Substitutions in a nanobody against a bacterial transaminase

The target is bacterial diaminobutyrate--2-oxoglutarate transaminase.

Target sequence: MAAGLATLRFIKEQELPERARLLGERLQHRLDALADRQDCIGDVRGLGLMVGVEIVDGREQPDRLGHIPASPRLAAQIQQECLKCGLILEVGGRHSSVIRFLPPLIITEEQVDEIIDRFSEAVQAAREALSC

Starting nanobody, numbered sequentially along the chain: QVQLQESGGGLVQAGGSLRLSCAASGYISSRQPMGWYRQAPGKEREFVAAIFGSGRTKYADSVKGRFTISRDNAKNTVYLQMNSLKPEDTAVYYCAALQSSLAGDSYWGQGTQVTVSS

Backbone model:
């Protein structure tokens, strides 16, 4: 009885569900800002701290529905550049063009910002490596 | 929600010029990729030009060298300068906010008619 109540109070006092939501919103906000600067980022979406970033090829002609094609080559290169700076991210999705972030629930705001800074540098390095 | 409104269409003789405008109501990022499409009667809508957040542009082969896309972020407006117009450029021209397929449907304007007489 007492141990169960203490556990519930800890969860409530740490506000872990709300904190995860706010940090996830921070992560997505930072990625949206990067998308404004990098036309190879076509979509950012997520649920809490699980966030996906679709990589697109802005060199290709958009289709007749106004969609910019996915770029699995650039996504793979971004993943490689991330690894060089110690950032381990997954690539997946229907076209192998979605980079997935799944940071731990205890991540700090500073660590979210560091992840995005490293990701931003990796995106730029990948674009330079592929001349796109 | 963003709404797009085209203007500047009309009737022009072959060899002439027109400038289309696309005004966005509501907030749109200065880096939002924007495009122009056109649809002639009985044909599918086709890509004409795009301008990306970086300022990079892309054109369909059929209009390259004759059409120029540009944007004025202060006015929230995208332009299509159409020079050396040909009868085959006759179509309804649509402005679009381009998206990835995962972002859902792109946003489209209502269209403006361009008619090029021979």
């Amino acid at each position: 009885m007492a141990a169960g109540l203490a556990t519930l109070r800890f969860i409530k006092e740490q506000e872990l569900p709300e904190r995860a939501r706010l940090l996830g919103e921070r992560l997505q906000h930072r990625l949206d800002a990067l998308a404004d600067r990098q036309d190879c980022i076509g979509d950012v979406r997520g649920l809490g701290l699980m966030v996906g970033v679709e990589i697109v090829d802005g060199r290709e002609q958009p289709d007749r529905l106004g969609h910019i094609p996915a770029s699995p080559r650039l996504a793979a290169q971004i993943q490689q550049e991330c690894l060089k700076c110690g950032l381990i991210l997954e690539v997946g999705g229907r076209h192998s063009s979605v980079i997935r972030f799944l940071p731990p629930l205890i991540i700090t705001e500073e660590q979210v910002d560091e992840i995005i800074d490293r990701f931003s540098e990796a995106v730029q390095a990948a674009r330079e490596a592929l001349s796109c | 929600q963003v709404q797009l409104q085209e203007s500047g269409g009309g009737l022009v003789q072959a060899g002439g010029s027109l400038r289309l405008s696309c005004a966005a109501s509501g907030y749109i990022s200065s880096r939002q990729p924007m495009g122009w499409y056109r649809q002639a009667p009985g044909k599918e809508r086709e890509f004409v030009a795009a301008i990306f957040g970086s300022g990079r542009t892309k054109y369909a082969d059929s209009v390259k060298g004759r059409f120029t896309i540009s944007r004025d972020n202060a006015k929230n407006t995208v332009y299509l300068q159409m020079n050396s117009l040909k009868p085959e450029d006759t179509a309804v021209y649509y402005c679009a906010a381009l998206q990835s397929s995962l972002a859902g449907d792109s946003y489209w304007g209502q269209g403006t008619q361009v008619t090029v007489s021979s």

Every structure and binding outcome here comes from computation, not measurement.

The first candidate is R56N, in CDR2 of the starting design, which serves as the initial reference. Binder R56 forms a salt bridge with target D39 and lies against target G58, hydrogen bonding to its backbone. The substitution is classified as affinity-enhancing in the prediction. The asparagine only grazes D39, but the backbone of binder S54 gains a hydrogen bond to that aspartate. A shorter side chain may let the loop settle more favorably, outweighing the lost charge pair. This candidate becomes the reference.

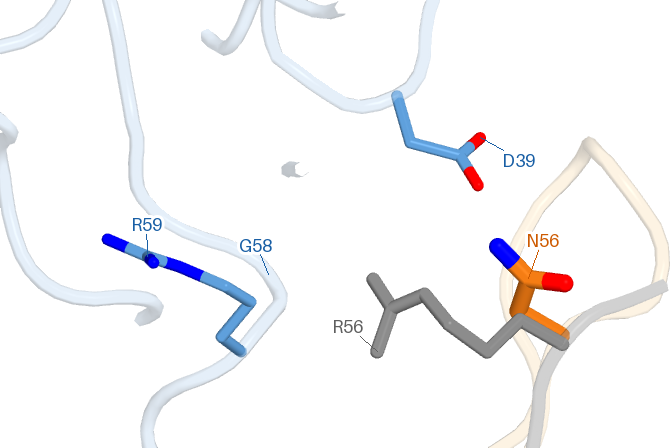
R56N near target D39, G58 and R59, with the old side chain gray, the new one orange and the target's residues blue. The close-ups each come from a single predicted structure, whose polar contacts are dashed; the discussion ignores those that don't recur across predictions.

Next is S54P/S100P/A103Y. Binder S54 in CDR2 hydrogen bonds to target D39. In CDR3, S100 touches target G42 and hydrogen bonds to target E54, while A103 rests on target D43. Compared with the reference, this candidate is predicted to bind more loosely. P100 touches D43, but P54 and Y103 find no lasting partner. Proline has neither a hydroxyl nor a backbone NH to offer a carboxylate, which may explain the loss, although the tyrosine could contribute. The reference stays.

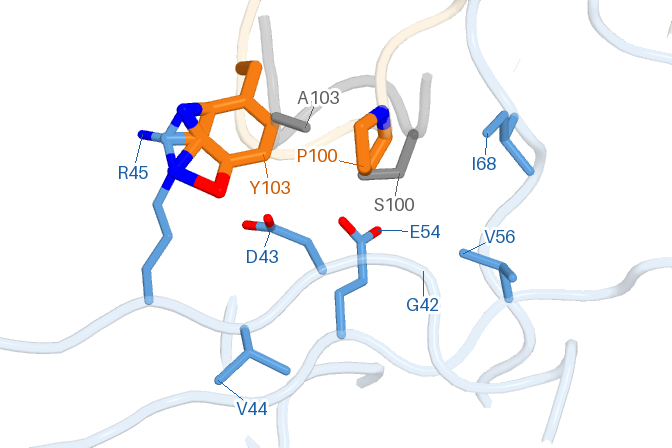
S100P and A103Y with target G42 to R45, E54, V56 and I68.

F52Y/S54Q/L98E changes the same CDR2 serine and two hydrophobic residues. Binder F52 in CDR2 lies against target D39, G58 and I68, and binder L98 in CDR3 against target P62, G66 and I68. Introduced into the reference, these substitutions produce a large loss in predicted binding. The model cannot place the nanobody reliably, so there are no new contacts to read. Burying a glutamate beside proline and isoleucine is a plausible cost, but it cannot be separated from the other changes. None is kept.

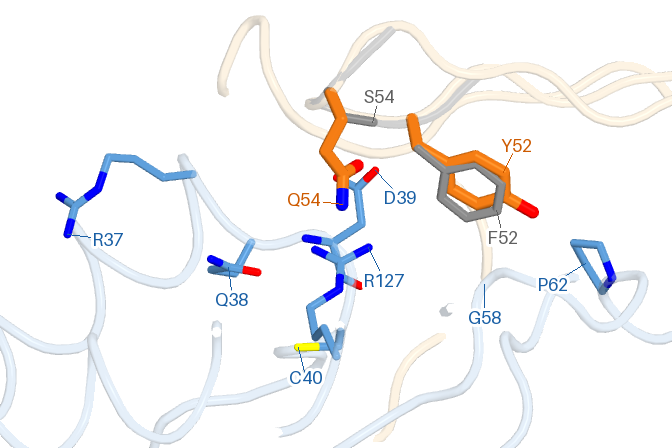
S54Q and F52Y, laid onto the earlier design's pose, near target R37 to C40, G58 and P62.

G55R adds a side chain at a CDR2 position with no regular target contact. Under this substitution, the interface is expected to become neither stronger nor weaker. The nanobody moves on the target, and the arginine just brushes target D36. Binder R31 trades target D36 for D32 and binder K58 gains a hydrogen bond to the backbone of target G58, while binder S54 loses its backbone bond to target D39. Gains and losses seem to cancel, and the reference is unchanged.

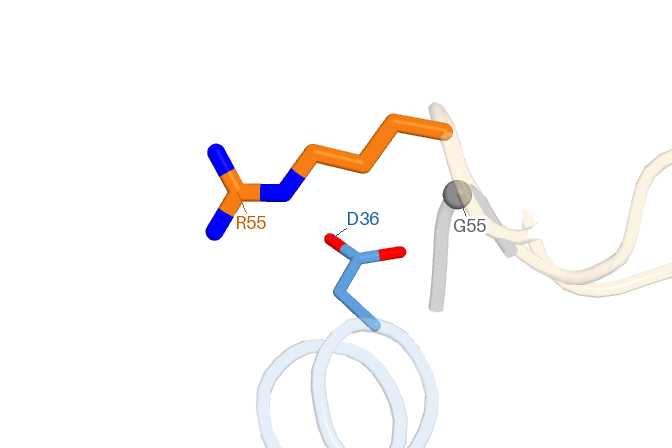
G55R beside target D36, with the old binder laid onto the new pose.

R31Y/N56K/D105L alters each CDR. Binder R31 rests on target D36 in a helix, while binder N56 and D105 lightly touch target D39 and H67, respectively. The computed annotation is strongly affinity-reducing, and no dependable complex emerges. Taking a positive charge away from the acidic helix may hurt, as may returning a long basic side chain to position 56, but neither is tested alone here. The candidate is dropped.

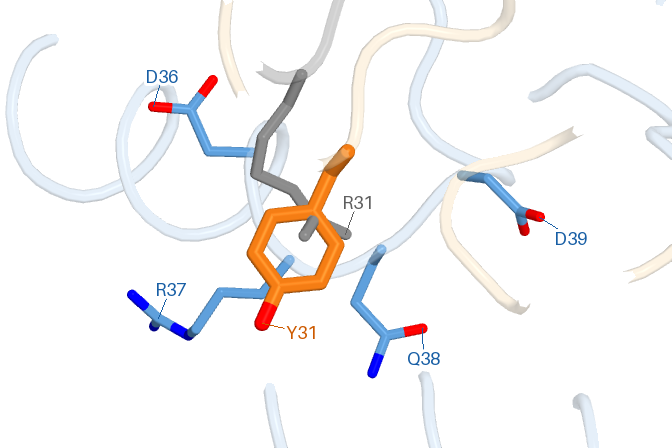
R31Y alongside target D36, R37, Q38 and D39.

S106G removes a side chain near the end of CDR3. The binder's serine hydrogen bonds to the backbone of target L65 and G66 and sits against G66. In summary, the prediction is a setback. Glycine makes no lasting contact, binder G104 loses its backbone bond to target H67, and framework W108 loses touch with target G66. The small hydroxyl probably pins this stretch to the target loop, and glycine's flexibility may loosen the neighbors too. S106 stays.

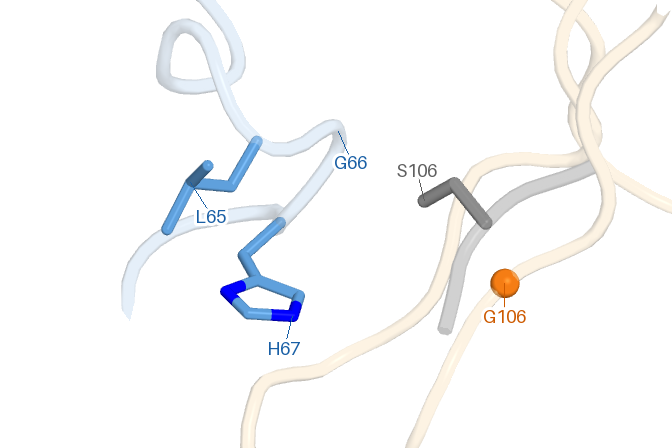
S106G next to target L65, G66 and H67.

In R31N/N56D/L98V, the binder residues replaced are R31 on target D36, N56 at the edge of target D39, and L98 against target P62, G66 and I68. The predicted classification is affinity-reducing. N31 hydrogen bonds to the D36 backbone, D56 forms a salt bridge with target R59, and V98 touches target P62, H67 and I68. However, binder F52 loses target D39 and I68, and binder S54 loses its backbone bond to D39. The more negative binder may suit this acidic surface poorly despite its new salt bridge, though no single substitution can be blamed. The reference holds.

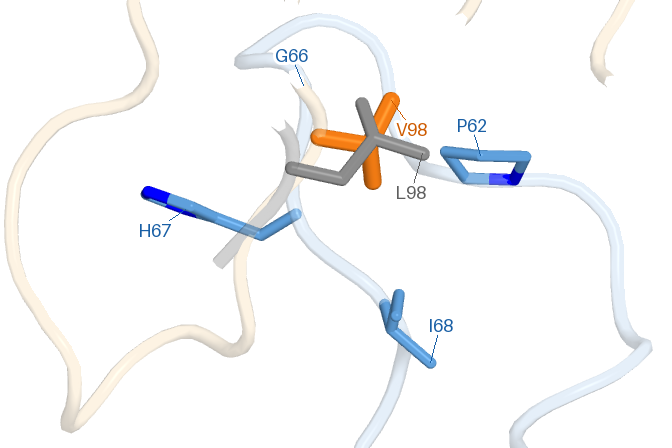
L98V among target P62, G66, H67 and I68.

Q99R changes a CDR3 residue whose backbone hydrogen bonds to the backbone of target G66 and I68. Relative to the reference, it gives equivalent predicted binding. Arginine keeps the same bonds, and binder S29 picks up a hydrogen bond to target D36. Because position 99 binds through its main chain, the side chain seems to matter little. Q99R is not carried forward.

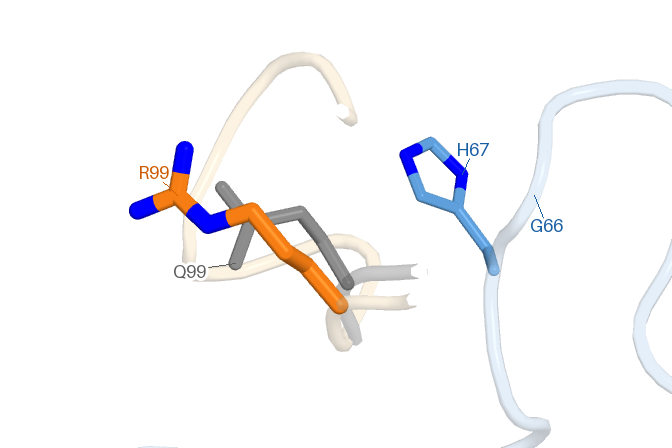
Q99R beside target G66 and H67.

S29Y/G55R/D105S involves residues with little hold on the target. Binder S29 in CDR1 grazes target D36, G55 has no regular partner, and D105 skims target H67. Together the substitutions produce a predicted gain in binding. The nanobody repositions, with Y29 lying against target R45 and hydrogen bonding to target Q28 and the backbone of target V44. The R55 backbone bonds to target D36, and S105 stays clear. Binder Q32 and P33 also gain contacts with target R45 and D43, respectively. CDR1's new grip on this strand is a likely reason. G55R alone was neutral, so it may be a passenger or may depend on its partners. All three enter the reference.

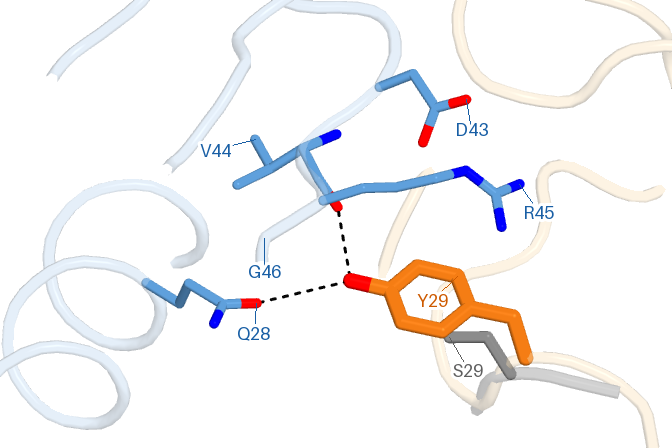
S29Y with target Q28 and D43 to G46, with the old binder laid onto the new pose.

F52L replaces the CDR2 phenylalanine, which now lies against target G42, P62 and I68. With this substitution, the modelled interface becomes stronger. Leucine keeps G42 and I68, and binder N56 gains a hydrogen bond to the backbone of target D39, although the R55 backbone lets go of target D36. A smaller, still nonpolar side chain probably fits this spot better and lets CDR2 adjust. The candidate is the new reference.

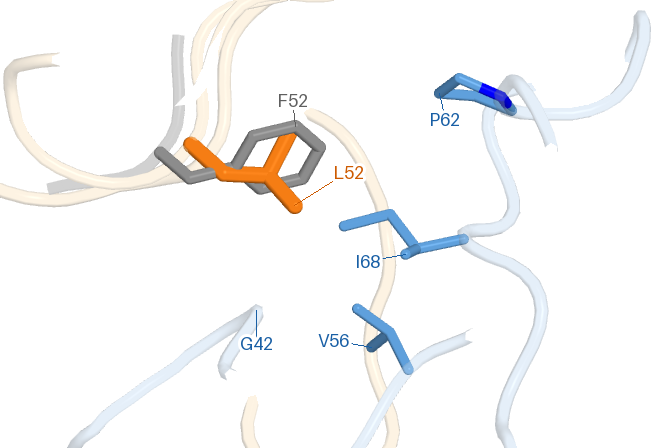
F52L among target G42, V56, P62 and I68.

Y29R/Q32R/A103S centers on the target strand from D43 to R45. Binder Y29 touches target Q28, V44 and R45, binder Q32 hydrogen bonds to R45, and binder A103 lightly meets D43 and R45. The predicted annotation is affinity-enhancing. R29 keeps the bond to the V44 backbone and adds a salt bridge with D43, despite lying against the like-charged R45. S103 hydrogen bonds to D43, and the backbone of binder L102 bonds to R45, while R32 has no stable partner. Better pairing with D43 plausibly explains the gain, though the credit belongs to the set. All three are carried forward.

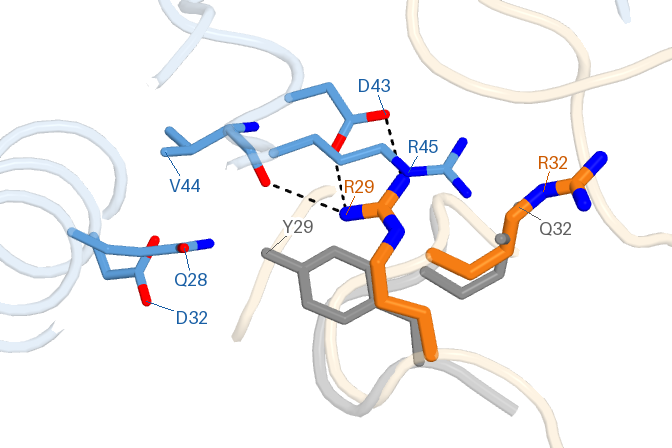
Y29R and Q32R near target Q28, D32, D43, V44 and R45.

R29P replaces that CDR1 arginine, with its salt bridge to target D43, hydrogen bond to the backbone of target V44 and contact with target R45. The computed result is a setback. Proline retains only the R45 contact, and binder S54 loses a backbone bond to target D36. The arginine's polar bonds appear to be worth more than relief from the neighboring positive charge, though proline may also distort the loop. R29 stays.

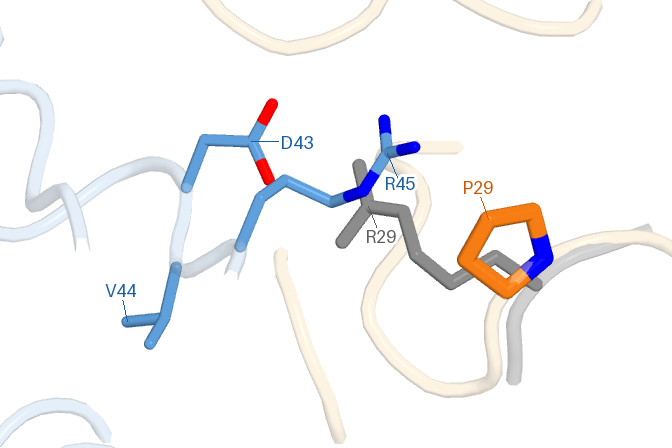
R29P against target D43, V44 and R45.

In S54N/L98K/S103T, binder S54 starts with its backbone bonded to target D36, L98 against target P62, G66 and I68, and S103 bonded to target D43. The candidate is classified as strongly affinity-reducing in the prediction. The nanobody sits differently. N54 keeps the backbone bond, K98 hydrogen bonds to the G66 backbone, and T103 moves to target E54 and A70. Leucine's nonpolar contacts are gone, and binder P33 loses target D43 and I68. As with L98E, a charge at position 98 is a suspect, but both come with other substitutions. The reference is retained.

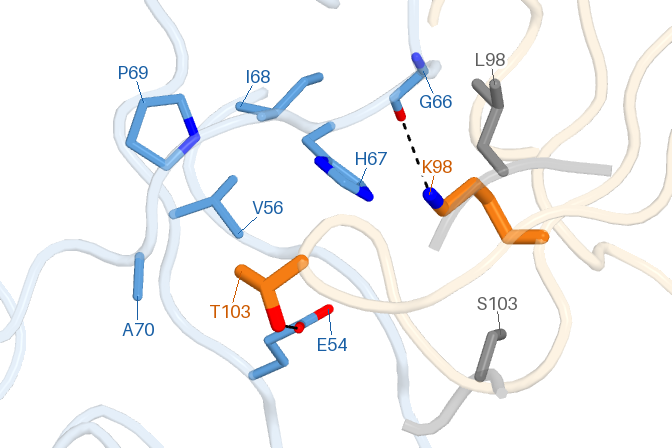
S103T and L98K with target E54, V56 and G66 to A70, with the old binder laid onto the new pose.

S101A removes a hydroxyl in CDR3, where the binder's serine lies against target E54 and hydrogen bonds to it through both side chain and backbone. Predicted binding is equivalent to that of the reference. Alanine keeps the backbone bond and the close contact, which suggests that the hydroxyl adds little. The reference keeps its serine.

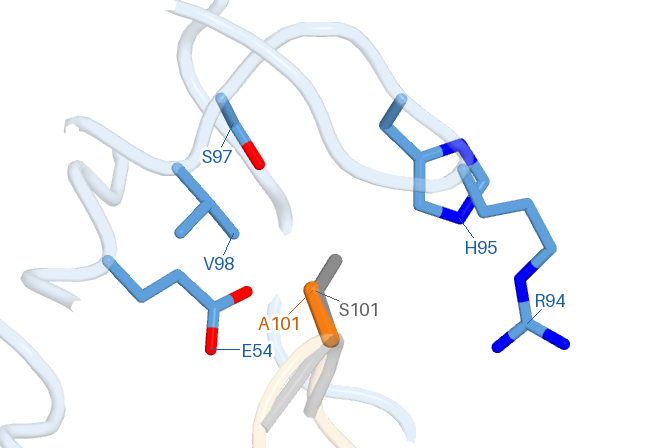
S101A near target E54, R94, H95, S97 and V98.

N56D/K58G/S100K replaces three hydrogen-bonding residues. Binder N56 bonds to the backbone of target D39, binder K58 to the backbone of target G58, and binder S100 to target D43 and E54. These substitutions produce a large predicted loss in binding, and the model finds no trustworthy placement. Aspartate may be repelled by D39, glycine removes the lysine's reach, and lysine may be too long for the serine's site despite its complementary charge. These explanations remain guesses, and the candidate is set aside.

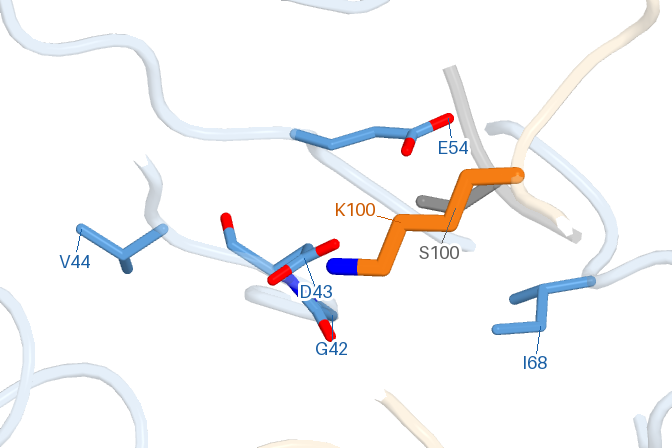
S100K, laid onto the earlier design's pose, with target G42, D43, V44, E54 and I68.

The best design overall is the reference established by Y29R/Q32R/A103S. Relative to the start it carries S29R/Q32R/F52L/G55R/R56N/A103S/D105S, and it is predicted to bind far better, with a confidently modelled interface.

Final sequence: QVQLQESGGGLVQAGGSLRLSCAASGYIRSRRPMGWYRQAPGKEREFVAAILGSRNTKYADSVKGRFTISRDNAKNTVYLQMNSLKPEDTAVYYCAALQSSLSGSSYWGQGTQVTVSS

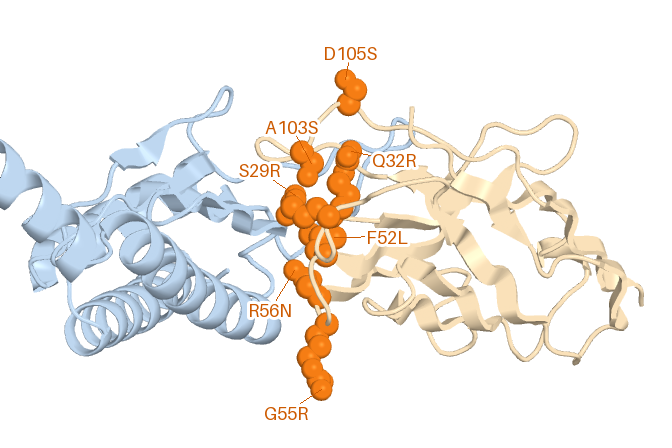
The whole final complex, with the target pale blue, the binder pale orange and the side chains that differ from the start as orange spheres.

On the target's acidic helix and strands, the predictions favor well-placed positive charges and small hydrogen bond donors. Binder R31 pairs with target D32 and D36, and binder R29 with target D43. Serines at binder positions 100 and 103 serve D43, with S100 also reaching target E54, while binder L102 lies across the strands, from target D43 to R45 and G52 to E54. Positive charge does not help everywhere, since asparagine is preferred to arginine at binder position 56, beside target D39.

Along the target loop from Q61 to I68, the predictions favor nonpolar contact and bonds to the backbone. Leucines at binder positions 52 and 98 meet target I68, and the hydroxyl of binder S106 holds the backbone of target L65. Framework Y37, E44, F47 and W108 also line this loop, though none was varied. Binder positions 99 and 101 work largely through their main chain and tolerate arginine and alanine, respectively.

The clearest things to avoid, on these predictions, are proline at binder position 29 and glycine at 106. With less certainty, because they appear only in combinations, the predictions also disfavor a charge at 98, aspartate at 56, loss of the arginine at 31, and proline or lysine at 100.